Q: What is the target, and where does the binder sit on it?

A: It is translation initiation factor 5A from Methanoculleus marisnigri. The binder, a nanobody, is modelled against a patch of strands and an adjoining loop. All structures and binding effects here are computed predictions, not experimental findings.

Q: The target sequence is: MKEQTEVGKLKEGRYVVVEDEPCRIVSIATSKPGKHGAAKSRIDCIGIFDGVKRSIVQPVSAKTYVPIVERKMAQVISIAGTTVQLMDVKDFDMFELNVTEEQVAGLEPGKEIPYISSLGKKKLE

The starting nanobody, numbered sequentially rather than by an antibody scheme, is: QLQLVESGGGLVQAGGSMRLSCAASRNIIDYFMGWHRQAPGKQRELVAKIEGTDPDYADSVKGRFTISRDNTKNTVYLQMNSLKVEDTAVYYCAARDLEGLRVYWGQGTQVTVSS

Computed backbone of the complex, before any changes:
Amino acid sequence: MKEQTEVGKLKEGRYVVVEDEPCRIVSIATSKPGKHGAAKSRIDCIGIFDGVKRSIVQPVSAKTYVPIVERKMAQVISIAGTTVQLMDVKDFDMFELNVTEEQVAGLEPGKEIPYISSLGKKKLE
Amino acid sequence: QLQLVESGGGLVQAGGSMRLSCAASRNIIDYFMGWHRQAPGKQRELVAKIEGTDPDYADSVKGRFTISRDNTKNTVYLQMNSLKVEDTAVYYCAARDLEGLRVYWGQGTQVTVSS
Repeated sequence: MKEQTEVGKLKEGRYVVVEDEPCRIVSIATSKPGKHGAAKSRIDCIGIFDGVKRSIVQPVSAKTYVPIVERKMAQVISIAGTTVQLMDVKDFDMFELNVTEEQVAGLEPGKEIPYISSLGKKKLE
Repeated sequence: QLQLVESGGGLVQAGGSMRLSCAASRNIIDYFMGWHRQAPGKQRELVAKIEGTDPDYADSVKGRFTISRDNTKNTVYLQMNSLKVEDTAVYYCAARDLEGLRVYWGQGTQVTVSS
């Protein structure tokens, strides 16, 4: 889920949707080209799930989107290789994640672990 | 520690009905309750859940299954109607304290639907 806003309302440390990815804003630089130009912001951000750095330059009045980012808890239900089946402890939603060998080594069925959810994407903290 | 014991499973013909029970070792009024199932070779899946008197269902069972609770008997039920072969699975009861994050599971009851 995401909410529409204006570029000028974005703040560092908060979130923005860029190229359908929820991103954390690292920096915002706003400038006004000449006395008669519209103010523009350069927004540098990093994708929450893909880790890819992105930059956009938009007028402060341009429309953009802020994603809902949730930090939740899940219980490990089963492990098959590096595929982990999880259940959200609050709503009992079931899902599967492919994790690294390093991540899976610290997991066992029954363990409760934190995860991040945004725009239909999930990952372990 | 909360203990959960499922009962009521068995063999039933397709189109038939069956009611599962989940008896809890203590009062469940402050618990979020659910039924899950796991068919052979498949991942466990949510079937139905209930918070207070507010039920919710997986799309595959909507209109056929009904979850209910009787807090005076510390029991949660799953009424299963119009059963299909694909409903064959081990059915598990799950519970979570509304203020906590710990999830308790029963040991399961087998439901087998024959054609």

How do they fit together?

A: Target Phe92 is surrounded by binder Phe32, His36, Leu46, Ala94, Arg96 and Val103. Binder Trp105 lies against target Ile77 and Met87, while binder Lys49 and Arg96 hydrogen-bond to the backbone of the target's Val89–Asp91 loop. This design is the reference until a candidate outranks it.

Q: Is Leu101→Gly, in CDR3, an upgrade for binding?

A: No, it is a large predicted downgrade. Leucine rests against target Met73, Val89 and Lys90, and with glycine the binder has no reliable placement. Losing that nonpolar cover and loosening the loop may both contribute.

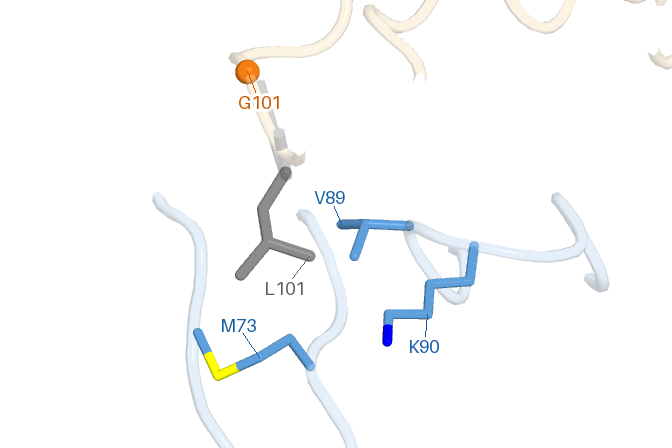
Leu101→Gly is shown with the old side chain in gray, the new residue in orange, and target Met73, Val89 and Lys90 in blue. In every panel, a dashed line is a polar contact in that particular model; a bond that most other predictions lack is treated as absent in the text.

Q: What does Ala94→Thr, also in CDR3, do to complex formation?

A: Complex formation is predicted to be disfavoured. Either residue touches target Phe92, but with threonine, binder Phe32 leaves target Asp91 and Phe92 for Lys90, and binder Arg44 loses target Ile77. The branched side chain may crowd a snug spot.

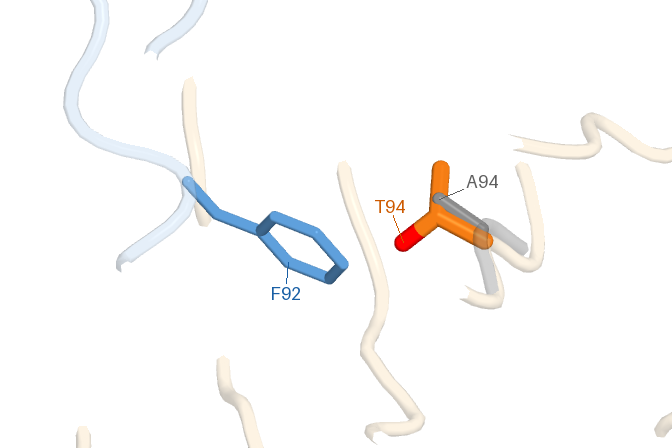
Ala94→Thr is shown beside target Phe92.

Q: Would the Leu101→His candidate bind less well than the reference?

A: Yes, far less well, by prediction. No dependable binding arrangement emerges. Histidine's rigid, polar ring may fit poorly where leucine meets target Met73, Val89 and Lys90.

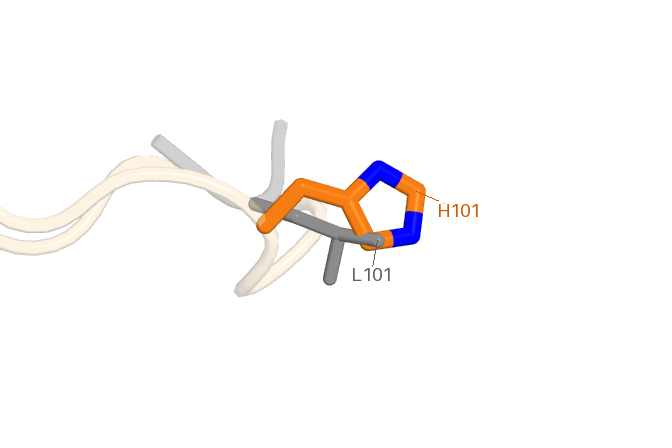
Leu101→His is shown with the old binder laid onto the new pose and no target residue near enough to draw.

Q: Does Phe32→Leu, in CDR1, improve binding?

A: Yes, predicted binding improves, and this candidate becomes the reference. Leucine keeps the ring's contacts with target Asp91 and Phe92, while binder Leu101 loses target Lys90. A smaller nonpolar side chain may settle more easily beside the target's ring, though the contacts alone don't explain the gain.

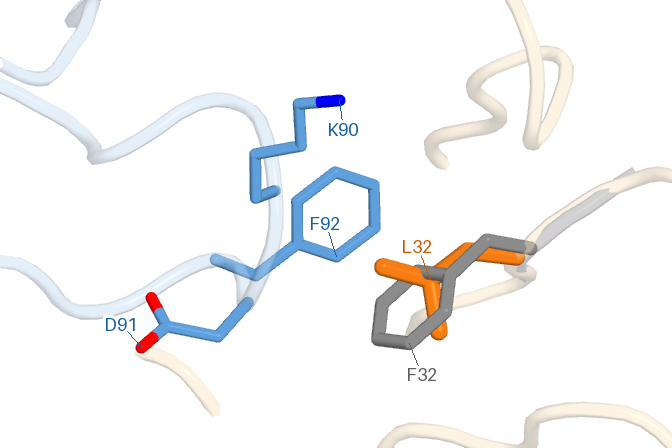
Phe32→Leu is shown with target Lys90, Asp91 and Phe92.

Q: Does Leu101→Asn hurt binding?

A: No, predicted binding is essentially unchanged, and leucine stays. Asparagine touches target Met73 and Val89 as leucine does, though binder Arg96 no longer lies against target Lys90. Given the glycine and histidine results, a roughly leucine-like shape may matter more here than hydrophobicity.

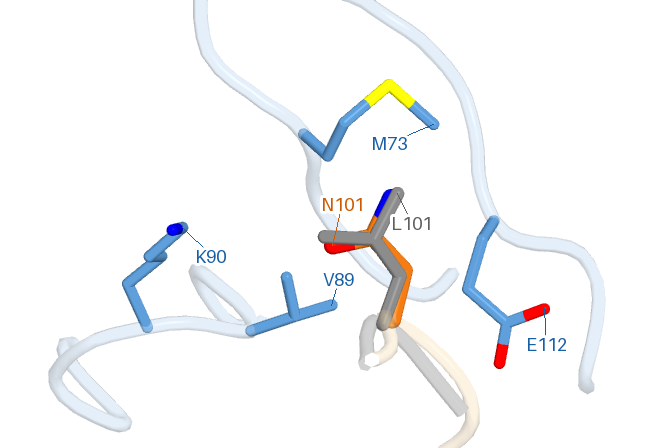
Leu101→Asn is shown with target Met73, Val89, Lys90 and Glu112.

Q: How does Arg96→Met, in CDR3, rank against the reference?

A: Far below it in predicted binding. Arginine hydrogen-bonds to the backbone of target Val89 and Lys90 and leans on both and on Phe92, despite sharing that lysine's positive charge. With methionine, the complex has no convincing arrangement. Its side chain cannot donate those hydrogen bonds, which is a plausible cause.

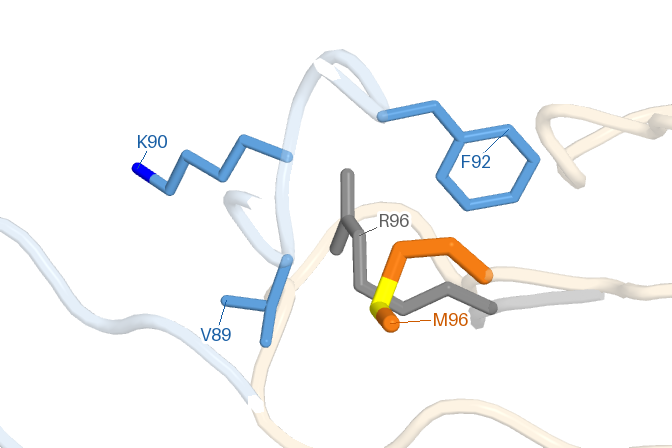
Arg96→Met is shown with target Val89, Lys90 and Phe92.

Q: With Leu32 now in the binder, is Ala94→Thr an upgrade?

A: No, it is again a predicted downgrade. Threonine still meets target Phe92, but binder Val103 loses that ring and binder Arg44 again loses target Ile77. In both settings, the added bulk seems to disturb packing elsewhere.

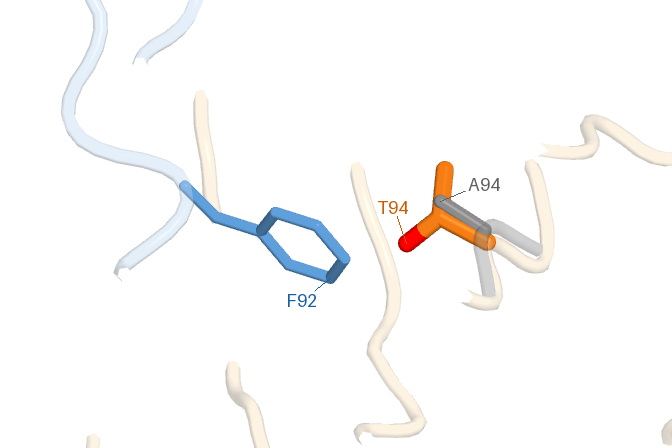
Ala94→Thr is shown next to target Phe92.

Q: What is the outlook for complex formation with Arg102→Lys, in CDR3?

A: It is predicted to be slightly favoured, so the swap is carried forward. Arginine only grazes target Glu112, and lysine brushes both Gly110 and Glu112. The positive charge stays near the acidic side chain, and such faint contacts offer no clear reason for the gain.

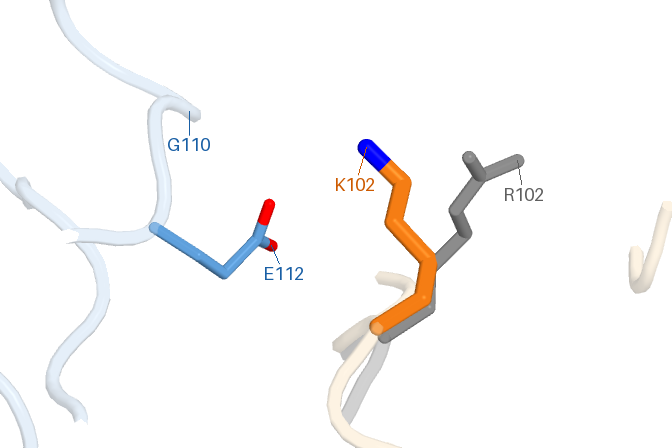
Arg102→Lys is shown with target Gly110 and Glu112.

Q: Would the Arg96→Ser candidate bind less well than this reference?

A: No, it is expected to bind better, and it becomes the reference. Serine keeps the hydrogen bond to the backbone of target Val89 and the contact with Phe92, giving up the bond to Lys90 and the packing against Val89 and Lys90. Binder Val103 loses target Phe92 but gains a backbone hydrogen bond to target Glu112, and binder His36 loses target Met94.

Unlike methionine, serine can still donate a hydrogen bond to the loop, and unlike arginine, it puts no positive charge near target Lys90. That combination may account for the order of all three.

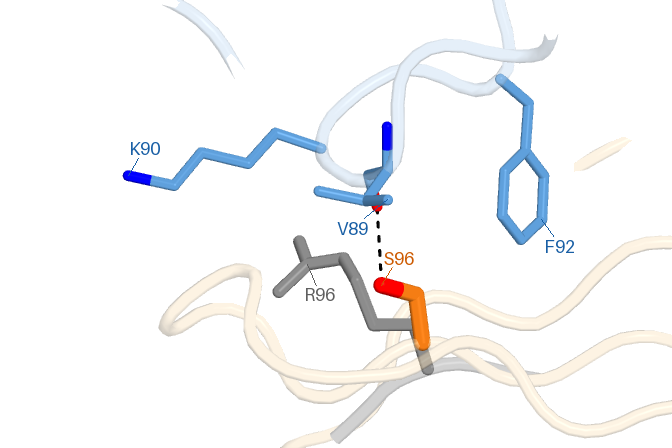
Arg96→Ser is shown with target Val89, Lys90 and Phe92.

Q: Does Glu51→His, in CDR2, improve binding?

A: No, it is predicted to be roughly neutral and is not kept. Neither residue holds a lasting contact with the target, which may be why removing the negative charge matters little. Binder Arg44 loses target Ile77 at no evident cost.

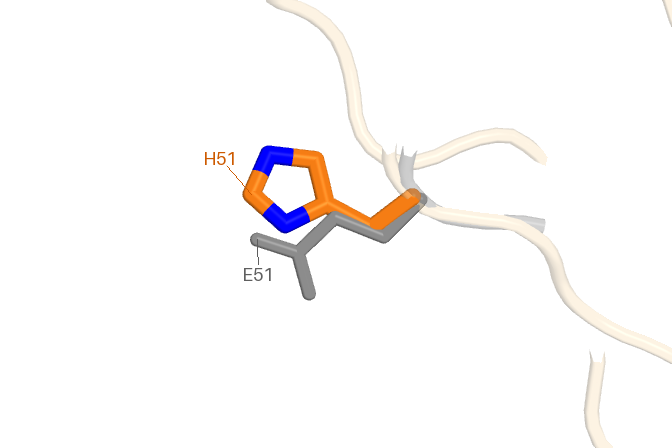
Glu51→His is shown with no target residue close enough to draw.

Q: Does Asp56→Gly, also in CDR2, hurt binding?

A: No, computed binding is essentially unchanged, and the reference stands. Neither aspartate nor glycine steadily engages the target, so this acidic side chain appears to add little to the interface.

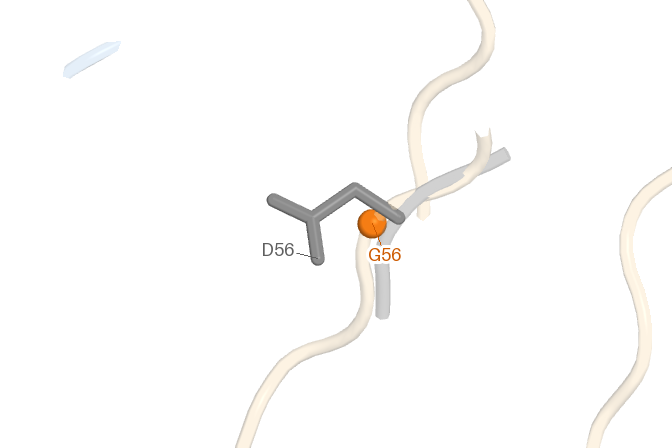
Asp56→Gly is shown without target residues, as none lies close enough.

Q: Where does Lys49→Arg, in CDR2, rank?

A: Level with the reference in predicted binding, so lysine stays. Both hydrogen-bond to the backbone of target Asp91. Arginine rests on target Asp91 where lysine rests on Phe92, and binder Val103 regains that ring. Either long, positive donor seems able to do the job.

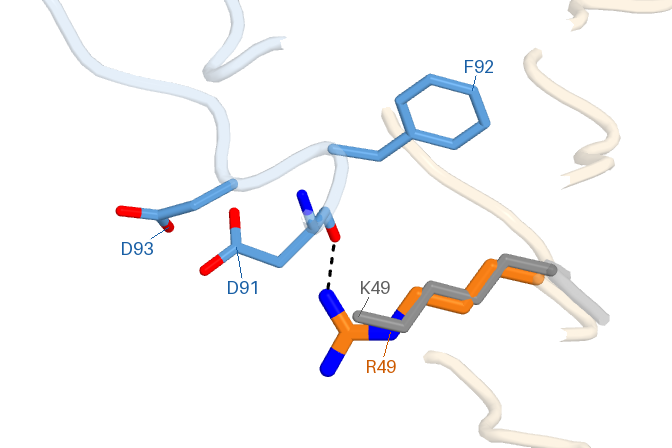
Lys49→Arg is shown with target Asp91, Phe92 and Asp93.

Q: Now that the binder carries Ser96 and Lys102, is Leu101→Asn an upgrade?

A: No, it is a predicted sideways move, and leucine remains. In this reference, leucine only skims target Glu112, whereas asparagine sits against target Met73 and Val89. Binder Leu98 gains a backbone hydrogen bond to target Lys90, and binder Val103 picks up target Phe92. Added contacts evidently need not raise a candidate's rank.

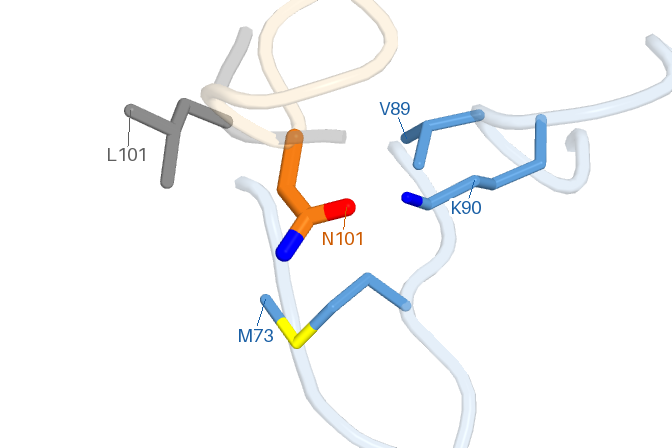
Leu101→Asn is shown with target Met73, Val89 and Lys90.

Q: How does Ala94→Tyr affect complex formation?

A: It is predicted to be strongly disfavoured. Alanine's methyl group meets target Phe92, and with tyrosine the binder cannot be placed with confidence. Together with the threonine results, this suggests there is room only for a very small side chain.

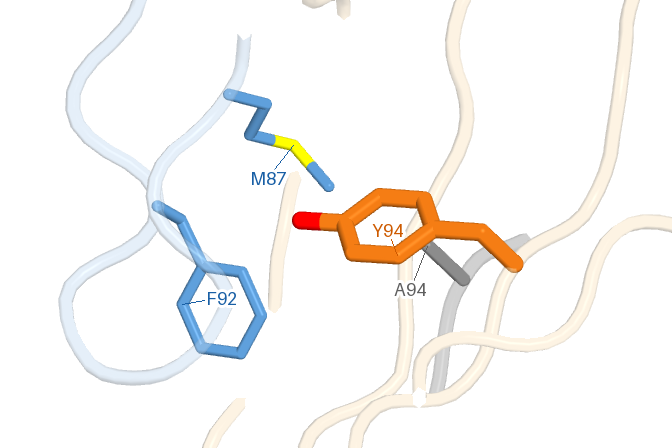
Ala94→Tyr is shown with target Met87 and Phe92.

Q: Would Gly100→Ile, in CDR3, make the nanobody bind less well?

A: No, it is predicted to bind slightly better, and the swap is kept. Neither residue makes a persistent contact with the target, so the contacts don't explain this. Replacing glycine may restrict the loop's motion in a useful way.

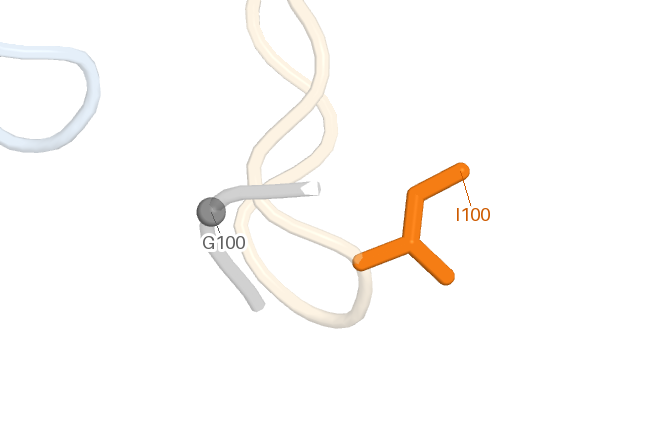
Gly100→Ile is shown with the old binder laid onto the new pose and no target residue within drawing range.

Q: Which candidate is best overall?

A: The one combining Phe32→Leu, Arg96→Ser, Gly100→Ile and Arg102→Lys. It ranks far above the start in predicted binding, and its interface is modelled with confidence. Its sequence is: QLQLVESGGGLVQAGGSMRLSCAASRNIIDYLMGWHRQAPGKQRELVAKIEGTDPDYADSVKGRFTISRDNTKNTVYLQMNSLKVEDTAVYYCAASDLEILKVYWGQGTQVTVSS

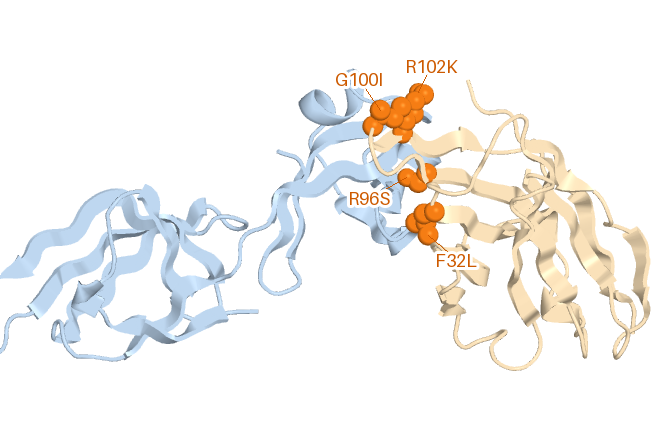
The final complex is shown with the target in pale blue, the binder in pale orange and the side chains that differ from the start as orange spheres.

Q: What does this target want from a binder?

A: The predictions favour a close, uncrowded fit around target Phe92, supplied by binder Leu32, His36, Leu46 and Ala94. Along the target's loop, they favour hydrogen-bond donors that reach the backbone: serine over arginine at binder position 96, and lysine or arginine at 49. Binder position 101, near target Met73 and Val89, accepts leucine or asparagine, while binder Ile100 and Lys102 bring slight predicted gains.

Binder Val103 and Trp105 cover target Met87 and hydrogen-bond to target Gln75, and binder Gln43 and Arg44 bond to target Glu96 and Gln85 respectively. No swap tests those four positions, so their preferences remain open.

In the binder, the predictions argue against threonine or tyrosine at 94, methionine at 96, and glycine or histidine at 101.